Interviewer: What is the target?

Designer: It is Cse2, also called CasB, a type I-E CRISPR-associated protein from Micrococcaceae, or possibly one domain of it. The binder is a nanobody.

Interviewer: The target sequence is: MTGTTTKSEGGSGMSEIRDSMRELMGEVLARRDTDPRYRAGVARGLDMMTEHYAYPWVLRFVDQEKDKAAYLRAAGLCAAYRDIPQAGKPLGASLRALSLHRSGKKSLDPADPDVIASRLAGLQGQDLENAAATIRRFLDLARGSGVGFDFYRIGRLLSRWGNGFTEASQKVRSTTIGDYYGAWTFDAAGTSNDNPAGELN

The starting nanobody, numbered sequentially rather than by an antibody scheme, is: QVQLQESGGGLVEAGGSLRLSCLGSGLISDLVLVGWFRQAPGKEREFVASIRIIDGRTNYADSVKGRFTISRDNAKNTVYLQMSSLKPEDTAVYYCAGVDLLVRSVWGQGTQVTVSS

Predicted complex (target, then binder):
């Protein structure tokens, strides 16, 4: 009798919108600090050559084959970087915080890019696999800084990353730049003049 | 490619208002972000306001919130900075800047704003 509360009639419309990436990332976040075997297996998802070791924990969340790589890479990043705090902000905003932390400045100046801005420029032309590798390098730079990243949003970003030819792929790229240079600056306490448009399609 | 040119600077009394314009020589819609920076004598250039082109989301420095408004007029290929309740501390050269999809920045030449007390 492993009862299921899925029978509870909750919010009718809300129960139809399962977010399997959020479910996966919730599990990785809960287990990355307490289950070394789970963590080591999921972390193998970072590399195409070893990703199959992560399949037992990750693939049951993957609804469509086209999303498999994004799920594996994001879960792998979350597991491998357990010392990076989970934070509810888009990648560009975390990178902004990292640049400001490293420089001690109050704002970024596009005329004076640092190494993070330069790698963000390189990210724009990358496919999913290279983008995941670049994000890994950002996480390396963030170690010890206290700057957090949203591994769920990283997974959604990678699933939409594409090759840059569609409007959706271009939108996720341009949104990341906009968040880095200033569009996301408010109010970790839940009030934002940038407003809830941070929920990307 | 896109070149930016500011206008609208000048001398204004404290408490007054002024509107700066940033005109693009190419389509501003080709940029990801357009913003305003300012530099007072002897100080580093600082961020003032920005507008994200794809969706119009704005951001402001704490020192100007509630007094300055950034906006965009696509028909005129122009971004505006409406400044009100001006203070002597707002005296600076104001620069319009943009960032493109290749994360390259473009800058205007600057326009002087002087707020007298």
């Amino acid at each position: 009798m492993t009862g299921t509360t899925t029978k509870s009639e909750g919010g009718s419309g809300m129960s139809e919108i399962r977010d399997s990436m959020r479910e996966l990332m919730g599990e990785v976040l809960a287990r990355r600090d307490t289950d070394p075997r789970y963590r080591a297996g999921v972390a193998r998802g970072l590399d195409m050559m070893t990703e199959h070791y992560a399949y037992p924990w990750v693939l049951r969340f993957v609804d469509q084959e086209k999303d498999k790589a994004a799920y594996l890479r994001a879960a792998g990043l979350c597991a491998a970087y357990r010392d990076i705090p989970q934070a509810g902000k888009p990648l560009g905003a975390s990178l902004r915080a990292l640049s400001l932390h490293r420089s001690g400045k109050k704002s970024l100046d596009p005329a004076d890019p640092d190494v993070i801005a330069s790698r963000l420029a390189g990210l724009q032309g990358q496919d999913l696999e290279n983008a995941a590798a670049t994000i890994r390098r950002f996480l390396d730079l963030a170690r010890g800084s206290g700057v957090g990243f949203d591994f769920y949003r990283i997974g959604r970003l990678l699933s939409r990353w594409g090759n840059g030819f569609t409007e959706a792929s271009q939108k996720v790229r341009s949104t990341t730049i906009g968040d880095y240079y200033g569009a996301w600056t408010f109010d970790a306490a839940g009030t934002s003049n940038d407003n809830p448009a941070g929920e990307l399609n | 490619q896109v070149q930016l040119q500011e206008s609208g600077g000048g001398l204004v009394e404290a408490g007054g208002s002024l509107r700066l314009s940033c005109l693009g020589s190419g389509l501003i819609s080709d940029l990801v972000l357009v913003g305003w920076f300012r530099q007072a004598p002897g100080k580093e250039r600082e961020f003032v306001a920005s507008i994200r082109i794809i969706d119009g989301r704005t951001n402001y420095a704490d020192s100007v919130k509630g007094r300055f408004t950034i906006s965009r007029d696509n028909a005129k290929n122009t971004v505006y900075l409406q400044m009100s309740s001006l203070k002597p501390e707002d005296t600076a050269v104001y620069y319009c800047a943009g960032v493109d999809l290749l994360v390259r920045s473009v800058w205007g030449q600057g326009t002087q704003v002087t707020v007298s007390s």

Where is the site?

Designer: It centres on a target helix carrying Ser174, Ile177, Asp179 and Tyr181, and the loop after it at Gly182 and Ala183. Nearby are another helix bearing Ala121 and a loop with Asp109 and Pro110. All the structures and outcomes here are computed, so they are forecasts of binding rather than measurements.

Interviewer: What happens when the nanobody's Val32, in CDR1, goes to Leu?

Designer: That mutation is predicted to impair binding severely. Val32 rests against the target's Ser174 and Ile177, and with Leu the model finds no reliable way to place the nanobody. The longer side chain may not fit against the helix.

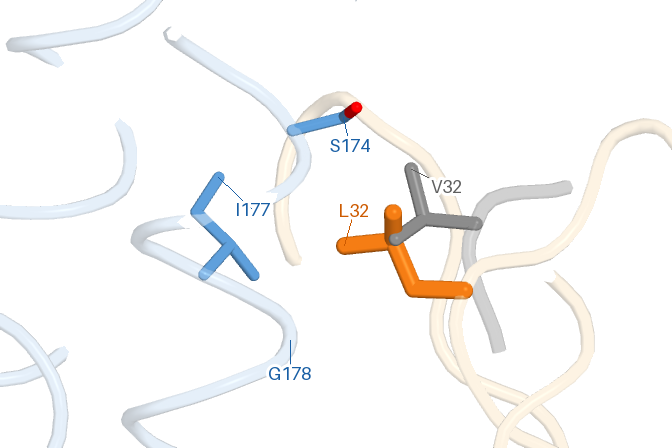
Val32 to Leu beside the target's Ser174, Ile177 and Gly178, with the old side chain gray, the new one orange and target residues blue. In every panel, a dashed line is a polar contact in that particular model; the discussion ignores those that don't recur across predictions.

Interviewer: And Val32 to Gln?

Designer: This design is also far less likely to bind, by the model. The fit against Ser174 and Ile177 gives way to an uncertain placement. Since a greasy and a polar replacement both fare badly, I infer that valine's compact shape matters. The starting design remains the running best.

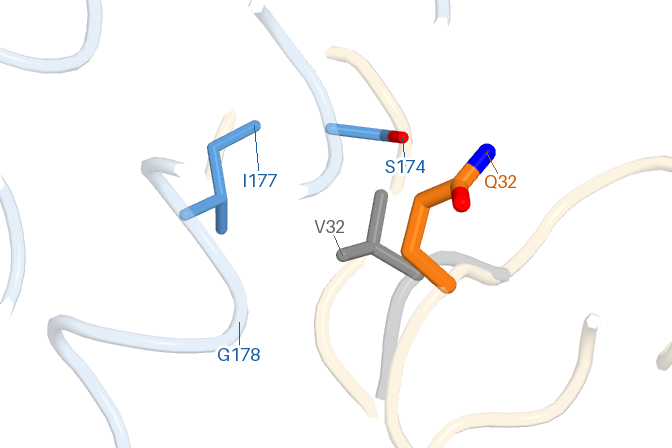
Val32 to Gln, overlaid on the earlier design's pose, with the target's Ser174, Ile177 and Gly178.

Interviewer: What about Asn59 to Ser, in CDR2?

Designer: It is predicted to improve binding, and becomes the running best. Asn59 lies against the target's Gly182 and Ala183 and hydrogen bonds to the Gly182 backbone. Ser keeps the Ala183 contact and bonds to that residue's backbone instead. A shorter polar side chain may sit more comfortably against this loop.

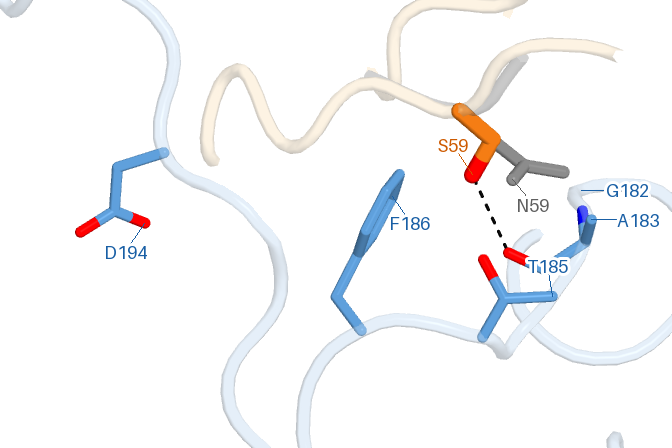
Asn59 to Ser, with the target's Gly182, Ala183, Thr185, Phe186 and Asp194.

Interviewer: How does Asp100 to Glu fare, in CDR3?

Designer: The model makes it much less likely to bind. Asp100 only grazes the target's Ile177, yet Glu, with the same charge, leaves no dependable complex. The contacts don't explain that, though Asp might help shape CDR3.

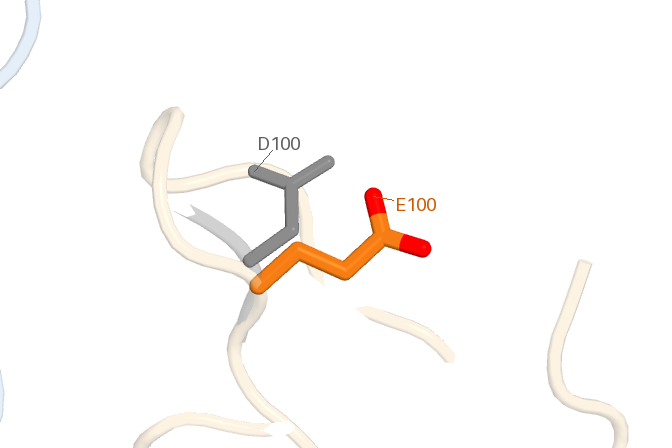
Asp100 to Glu, with no target residue near enough to be drawn.

Interviewer: And Asp55 to Pro, in CDR2?

Designer: Predicted binding is badly impaired. Asp55 just brushes the target's Leu200, and with Pro the nanobody has no convincing position. So slight a contact hardly accounts for it. Proline restricts the backbone and may distort the loop.

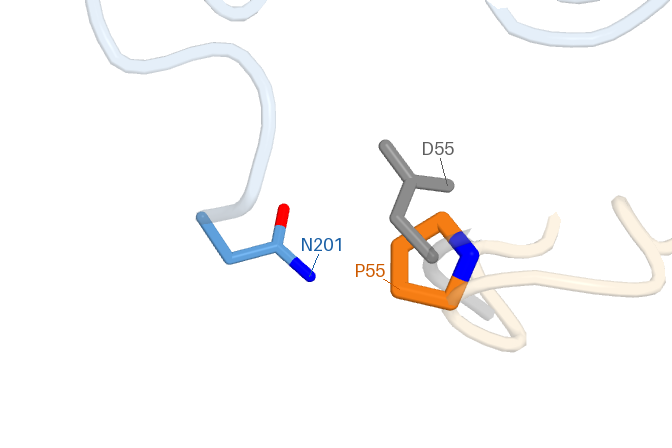
Asp55 to Pro, near the target's Asn201.

Interviewer: What does Ser105 to Glu do, in CDR3?

Designer: It is predicted to impair binding greatly. Ser105 touches the target's Pro110 and hydrogen bonds to its backbone, whereas the Glu design cannot be placed with confidence. Glu cannot donate that bond in its charged form, and it would bring a negative charge near the target's Asp109. Either could contribute.

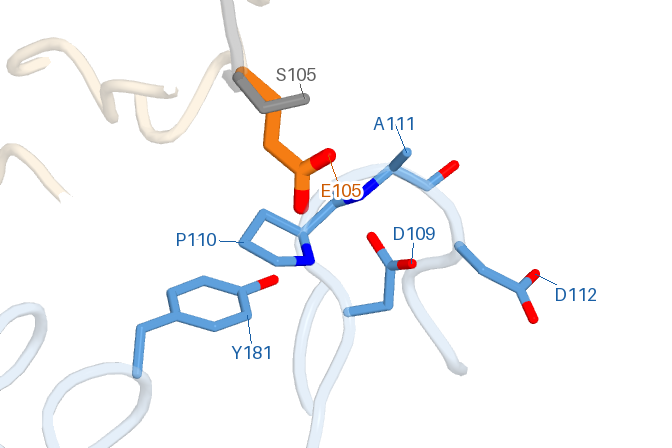
Ser105 to Glu, overlaid on the earlier design's pose, with target residues including Asp109, Pro110 and Asp112.

Interviewer: And Val103 to Met, also in CDR3?

Designer: That design is more likely to bind, by the model, and takes over as the running best. Val103 contacts the target's Leu120, Ala121, Ile177 and Tyr181. Met keeps them all and reaches Ala117 and Tyr180, so its long, flexible side chain seems to fill the hydrophobic space between the helices better. The nanobody's Arg57 also picks up a contact with the target's Trp184.

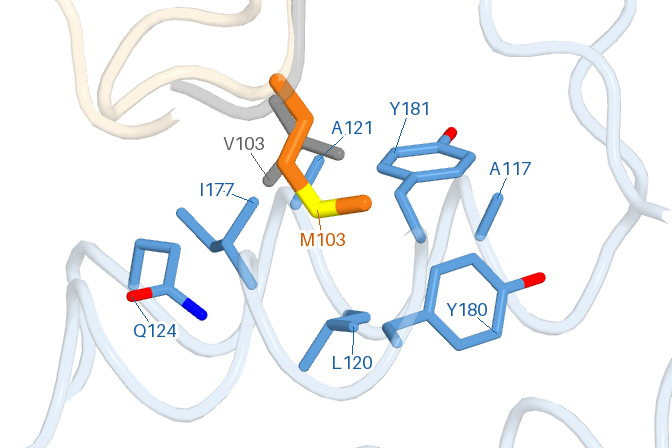
Val103 to Met, among target residues including Ala117, Leu120, Ile177, Tyr180 and Tyr181.

Interviewer: What about Ser50 to Leu, in CDR2?

Designer: The prediction is improved binding, so Leu50 joins Ser59 and Met103 in the running best. Ser50 scarcely reaches the target's Gly182, while Leu lies across Tyr181, Gly182 and Ala183, probably covering surface that Ser leaves open. Meanwhile the nanobody's Arg57 trades its Trp184 contact for a hydrogen bond to the target's Asn193.

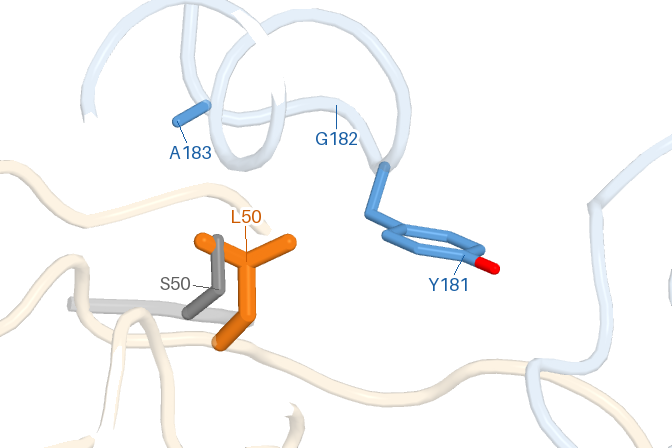
Ser50 to Leu, with the target's Tyr181, Gly182 and Ala183.

Interviewer: How about Val99 to Leu, in CDR3?

Designer: By the model, it is less likely to bind. Both side chains touch the target's Pro110 and Tyr181, but the surroundings rearrange. The nanobody's Leu33 moves from Tyr181 to Ile177, and its Leu50 and Arg52 lose Ala183, although Phe47 gains a contact and Ser59 a backbone hydrogen bond. The extra bulk may unsettle the neighbours without reaching anything new.

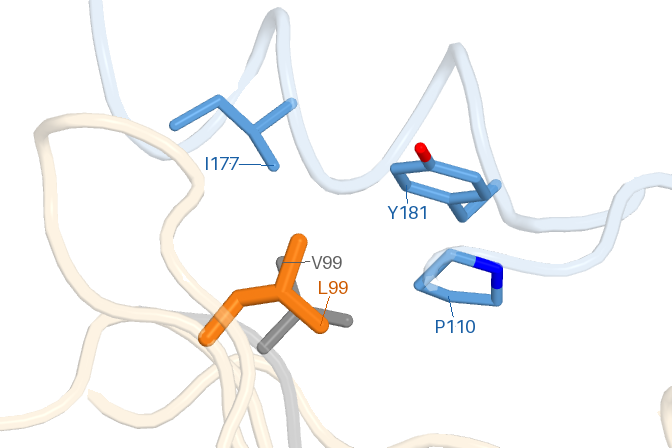
Val99 to Leu, with the target's Pro110, Ile177 and Tyr181.

Interviewer: And Leu102 to Gly, in the same loop?

Designer: That mutation is predicted to impair binding. Leu102 makes only glancing contact with the target's Ala121, and Gly is similarly marginal at Ala121 and Gln124. The nanobody's Arg57 loses its bond to Asn193. The local contacts explain little, but Leu may help hold CDR3 in shape.

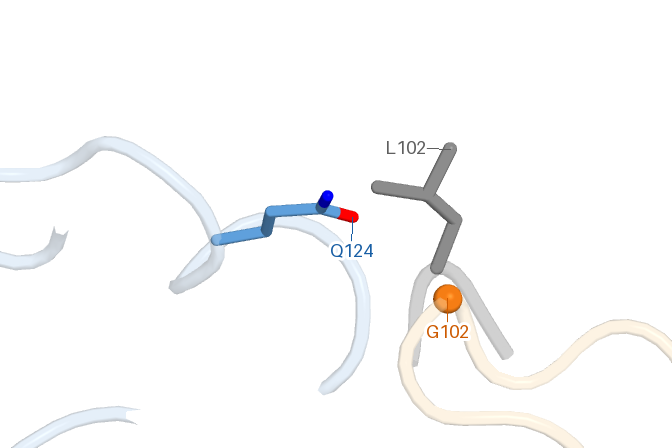
Leu102 to Gly, near the target's Gln124.

Interviewer: What if Met103 goes back to Val?

Designer: Binding becomes less likely, by the model, so Met stays. Val retains the target's Leu120, Ala121 and Ile177 but gives up Ala117, Tyr180 and Tyr181. The nanobody's Arg52 gains a contact with Gly178, while Arg57 loses its Asn193 bond. Met's reach appears to count with Leu50 present too.

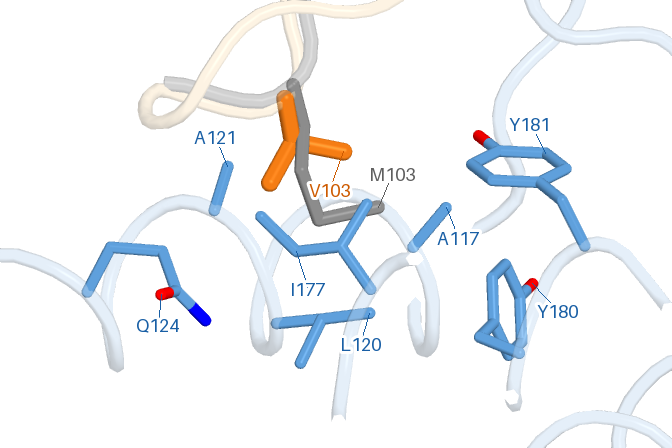
Met103 to Val, among target residues including Ala117, Leu120, Ile177, Tyr180 and Tyr181.

Interviewer: And Leu50 to Met?

Designer: The model predicts impaired binding. Of the target's Tyr181, Gly182 and Ala183, Met holds only Gly182. The nanobody's Phe47 picks up Ala183, but its Arg52 loses Thr175 and Ala183. A branched side chain seems to cover this patch better than a slender one.

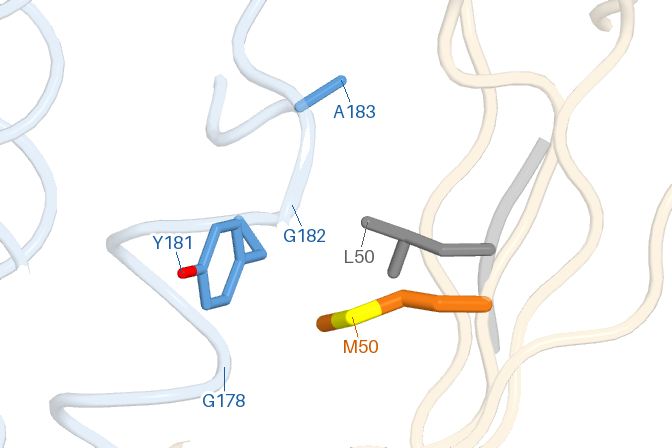
Leu50 to Met, with the target's Gly178, Tyr181, Gly182 and Ala183.

Interviewer: What does Leu102 to Ala give?

Designer: A design that is less likely to bind, by the model. Ala, like Leu, only skims the target's Ala121, but the nanobody shifts and Arg57 again loses Asn193. With both Gly and Ala behind, I suspect Leu's bulk has an indirect, supporting role.

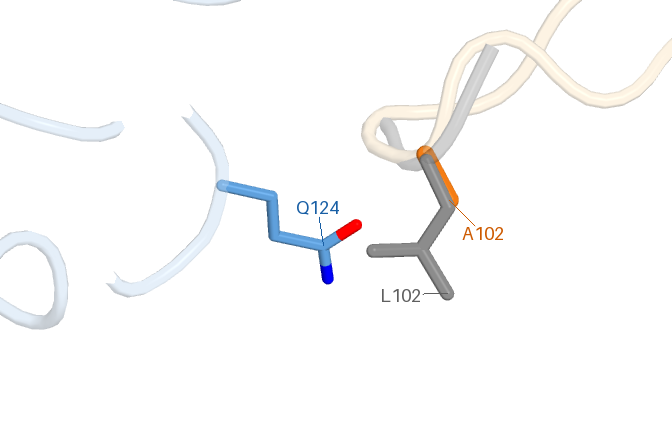
Leu102 to Ala, near the target's Gln124.

Interviewer: How does Met103 to Ser fare?

Designer: It is predicted to impair binding sharply. Of everything Met touches between the target's helices, Ser keeps only Ala121. The nanobody's Arg52 also loses Thr175, and Arg57 its Asn193 bond. The order of Met, then Val, then Ser suggests that this pocket rewards hydrophobic filling.

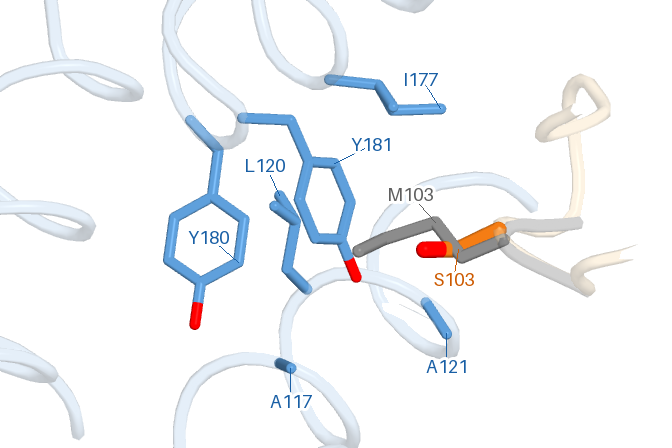
Met103 to Ser, among target residues including Leu120, Ala121, Ile177 and Tyr181.

Interviewer: And Val99 to Trp?

Designer: The modelled chance of binding falls steeply. Val fits against the target's Pro110 and Tyr181, while Trp yields no trustworthy arrangement. Its large ring system probably has no room there.

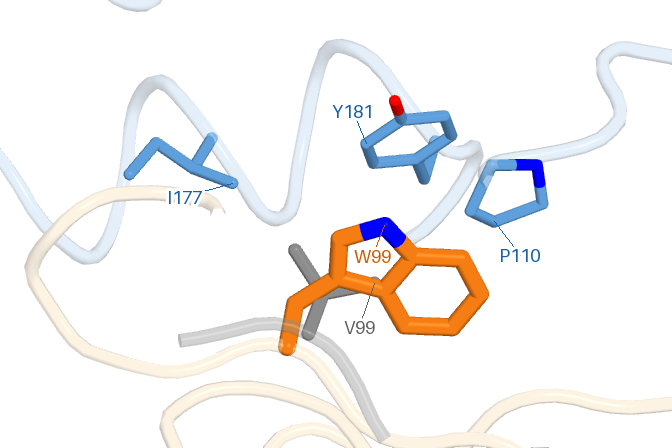
Val99 to Trp, overlaid on the earlier design's pose, with the target's Pro110, Ile177 and Tyr181.

Interviewer: What about Arg52 to Leu, in CDR2?

Designer: It is predicted to improve binding, and is carried into the running best. Arg52 touches the target's Thr175 and Ala183 and forms a salt bridge with Asp179. Leu keeps only Thr175, but the nanobody's Arg57 takes over the Asp179 bridge, and its Ile54 gains a contact with Ser174. The acid still has a partner, and relieving the crowding of nearby arginines may help.

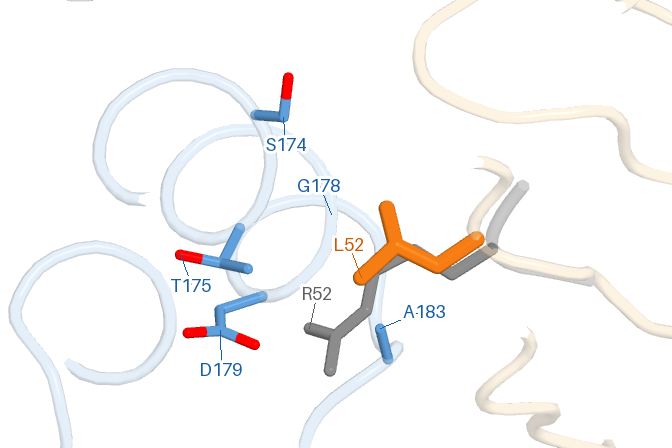
Arg52 to Leu, with target residues including Ser174, Thr175, Asp179 and Ala183.

Interviewer: And Leu50 to Ile?

Designer: Predicted binding is essentially unchanged, and the running best keeps Leu. Ile no longer touches the target's Gly182 but holds Tyr181 and Ala183. Either branched hydrophobic side chain seems to serve.

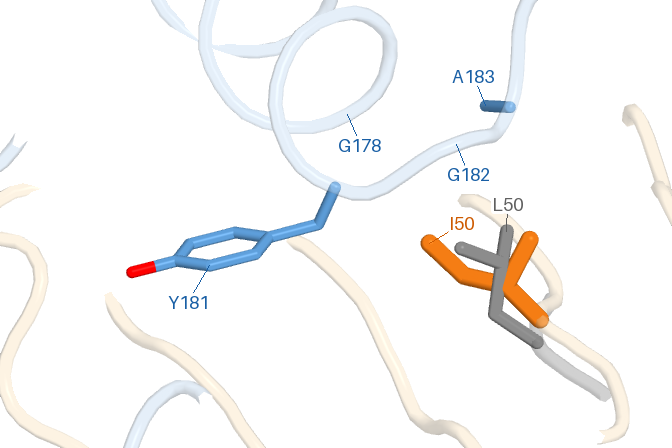
Leu50 to Ile, with the target's Gly178, Tyr181, Gly182 and Ala183.

Interviewer: What happens with Val99 to Asp?

Designer: The design is far less likely to bind, by the model, which cannot settle on a complex. Val's nonpolar contact with the target's Pro110 and Tyr181 would give way to a charge that is costly to bury. Taken with Leu and Trp, this suggests the position needs to be both small and nonpolar.

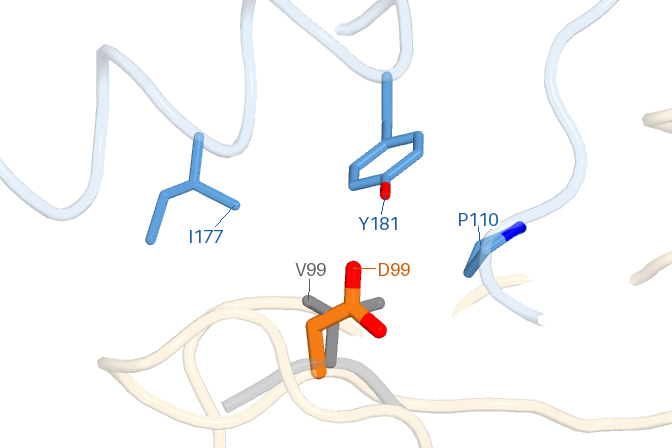
Val99 to Asp, overlaid on the earlier design's pose, with the target's Pro110, Ile177 and Tyr181.

Interviewer: Which design is best overall?

Designer: The one combining Ser50 to Leu, Arg52 to Leu, Asn59 to Ser and Val103 to Met. It is predicted to bind far better than the start, and its interface is modelled with confidence. Its sequence is: QVQLQESGGGLVEAGGSLRLSCLGSGLISDLVLVGWFRQAPGKEREFVALILIIDGRTSYADSVKGRFTISRDNAKNTVYLQMSSLKPEDTAVYYCAGVDLLMRSVWGQGTQVTVSS

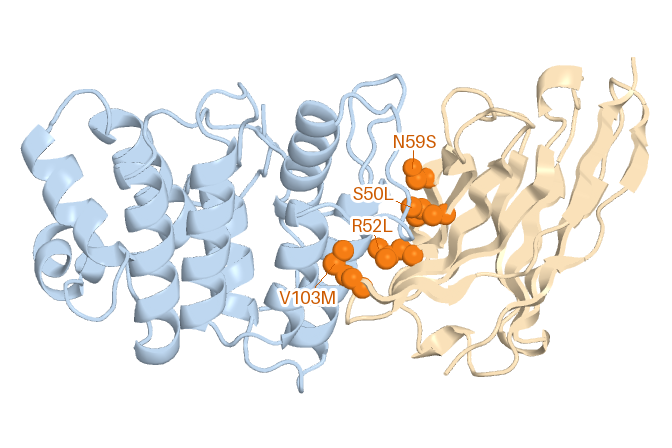
The whole final complex, with the target pale blue, the nanobody pale orange and the side chains that differ from the start as orange spheres.

Interviewer: So what does this target want from a binder?

Designer: The predictions favor hydrophobic side chains sized to each spot around the target's Ile177 and Tyr181. On the nanobody, that means a long Met at 103 between the helices, a branched Leu or Ile at 50, and compact Val at 32 and 99. Leu suits 52 beside the target's Thr175, with Arg57 pairing with Asp179.

Small polar side chains are favored against the target's loops, with Ser59 by Gly182 and Ala183, and Ser105 by Pro110. The nanobody's framework also takes part, with Phe37 and Trp107 against Pro110 and Arg45 bridging to Asp109, though those positions are untested.

The predictions argue against enlarging 32 or 99, putting an acid at 99 or 105, and shrinking 102 or 103. They also favor keeping Asp55 and Asp100, which, like Leu102, hardly touch the target yet fare poorly with the replacements tried.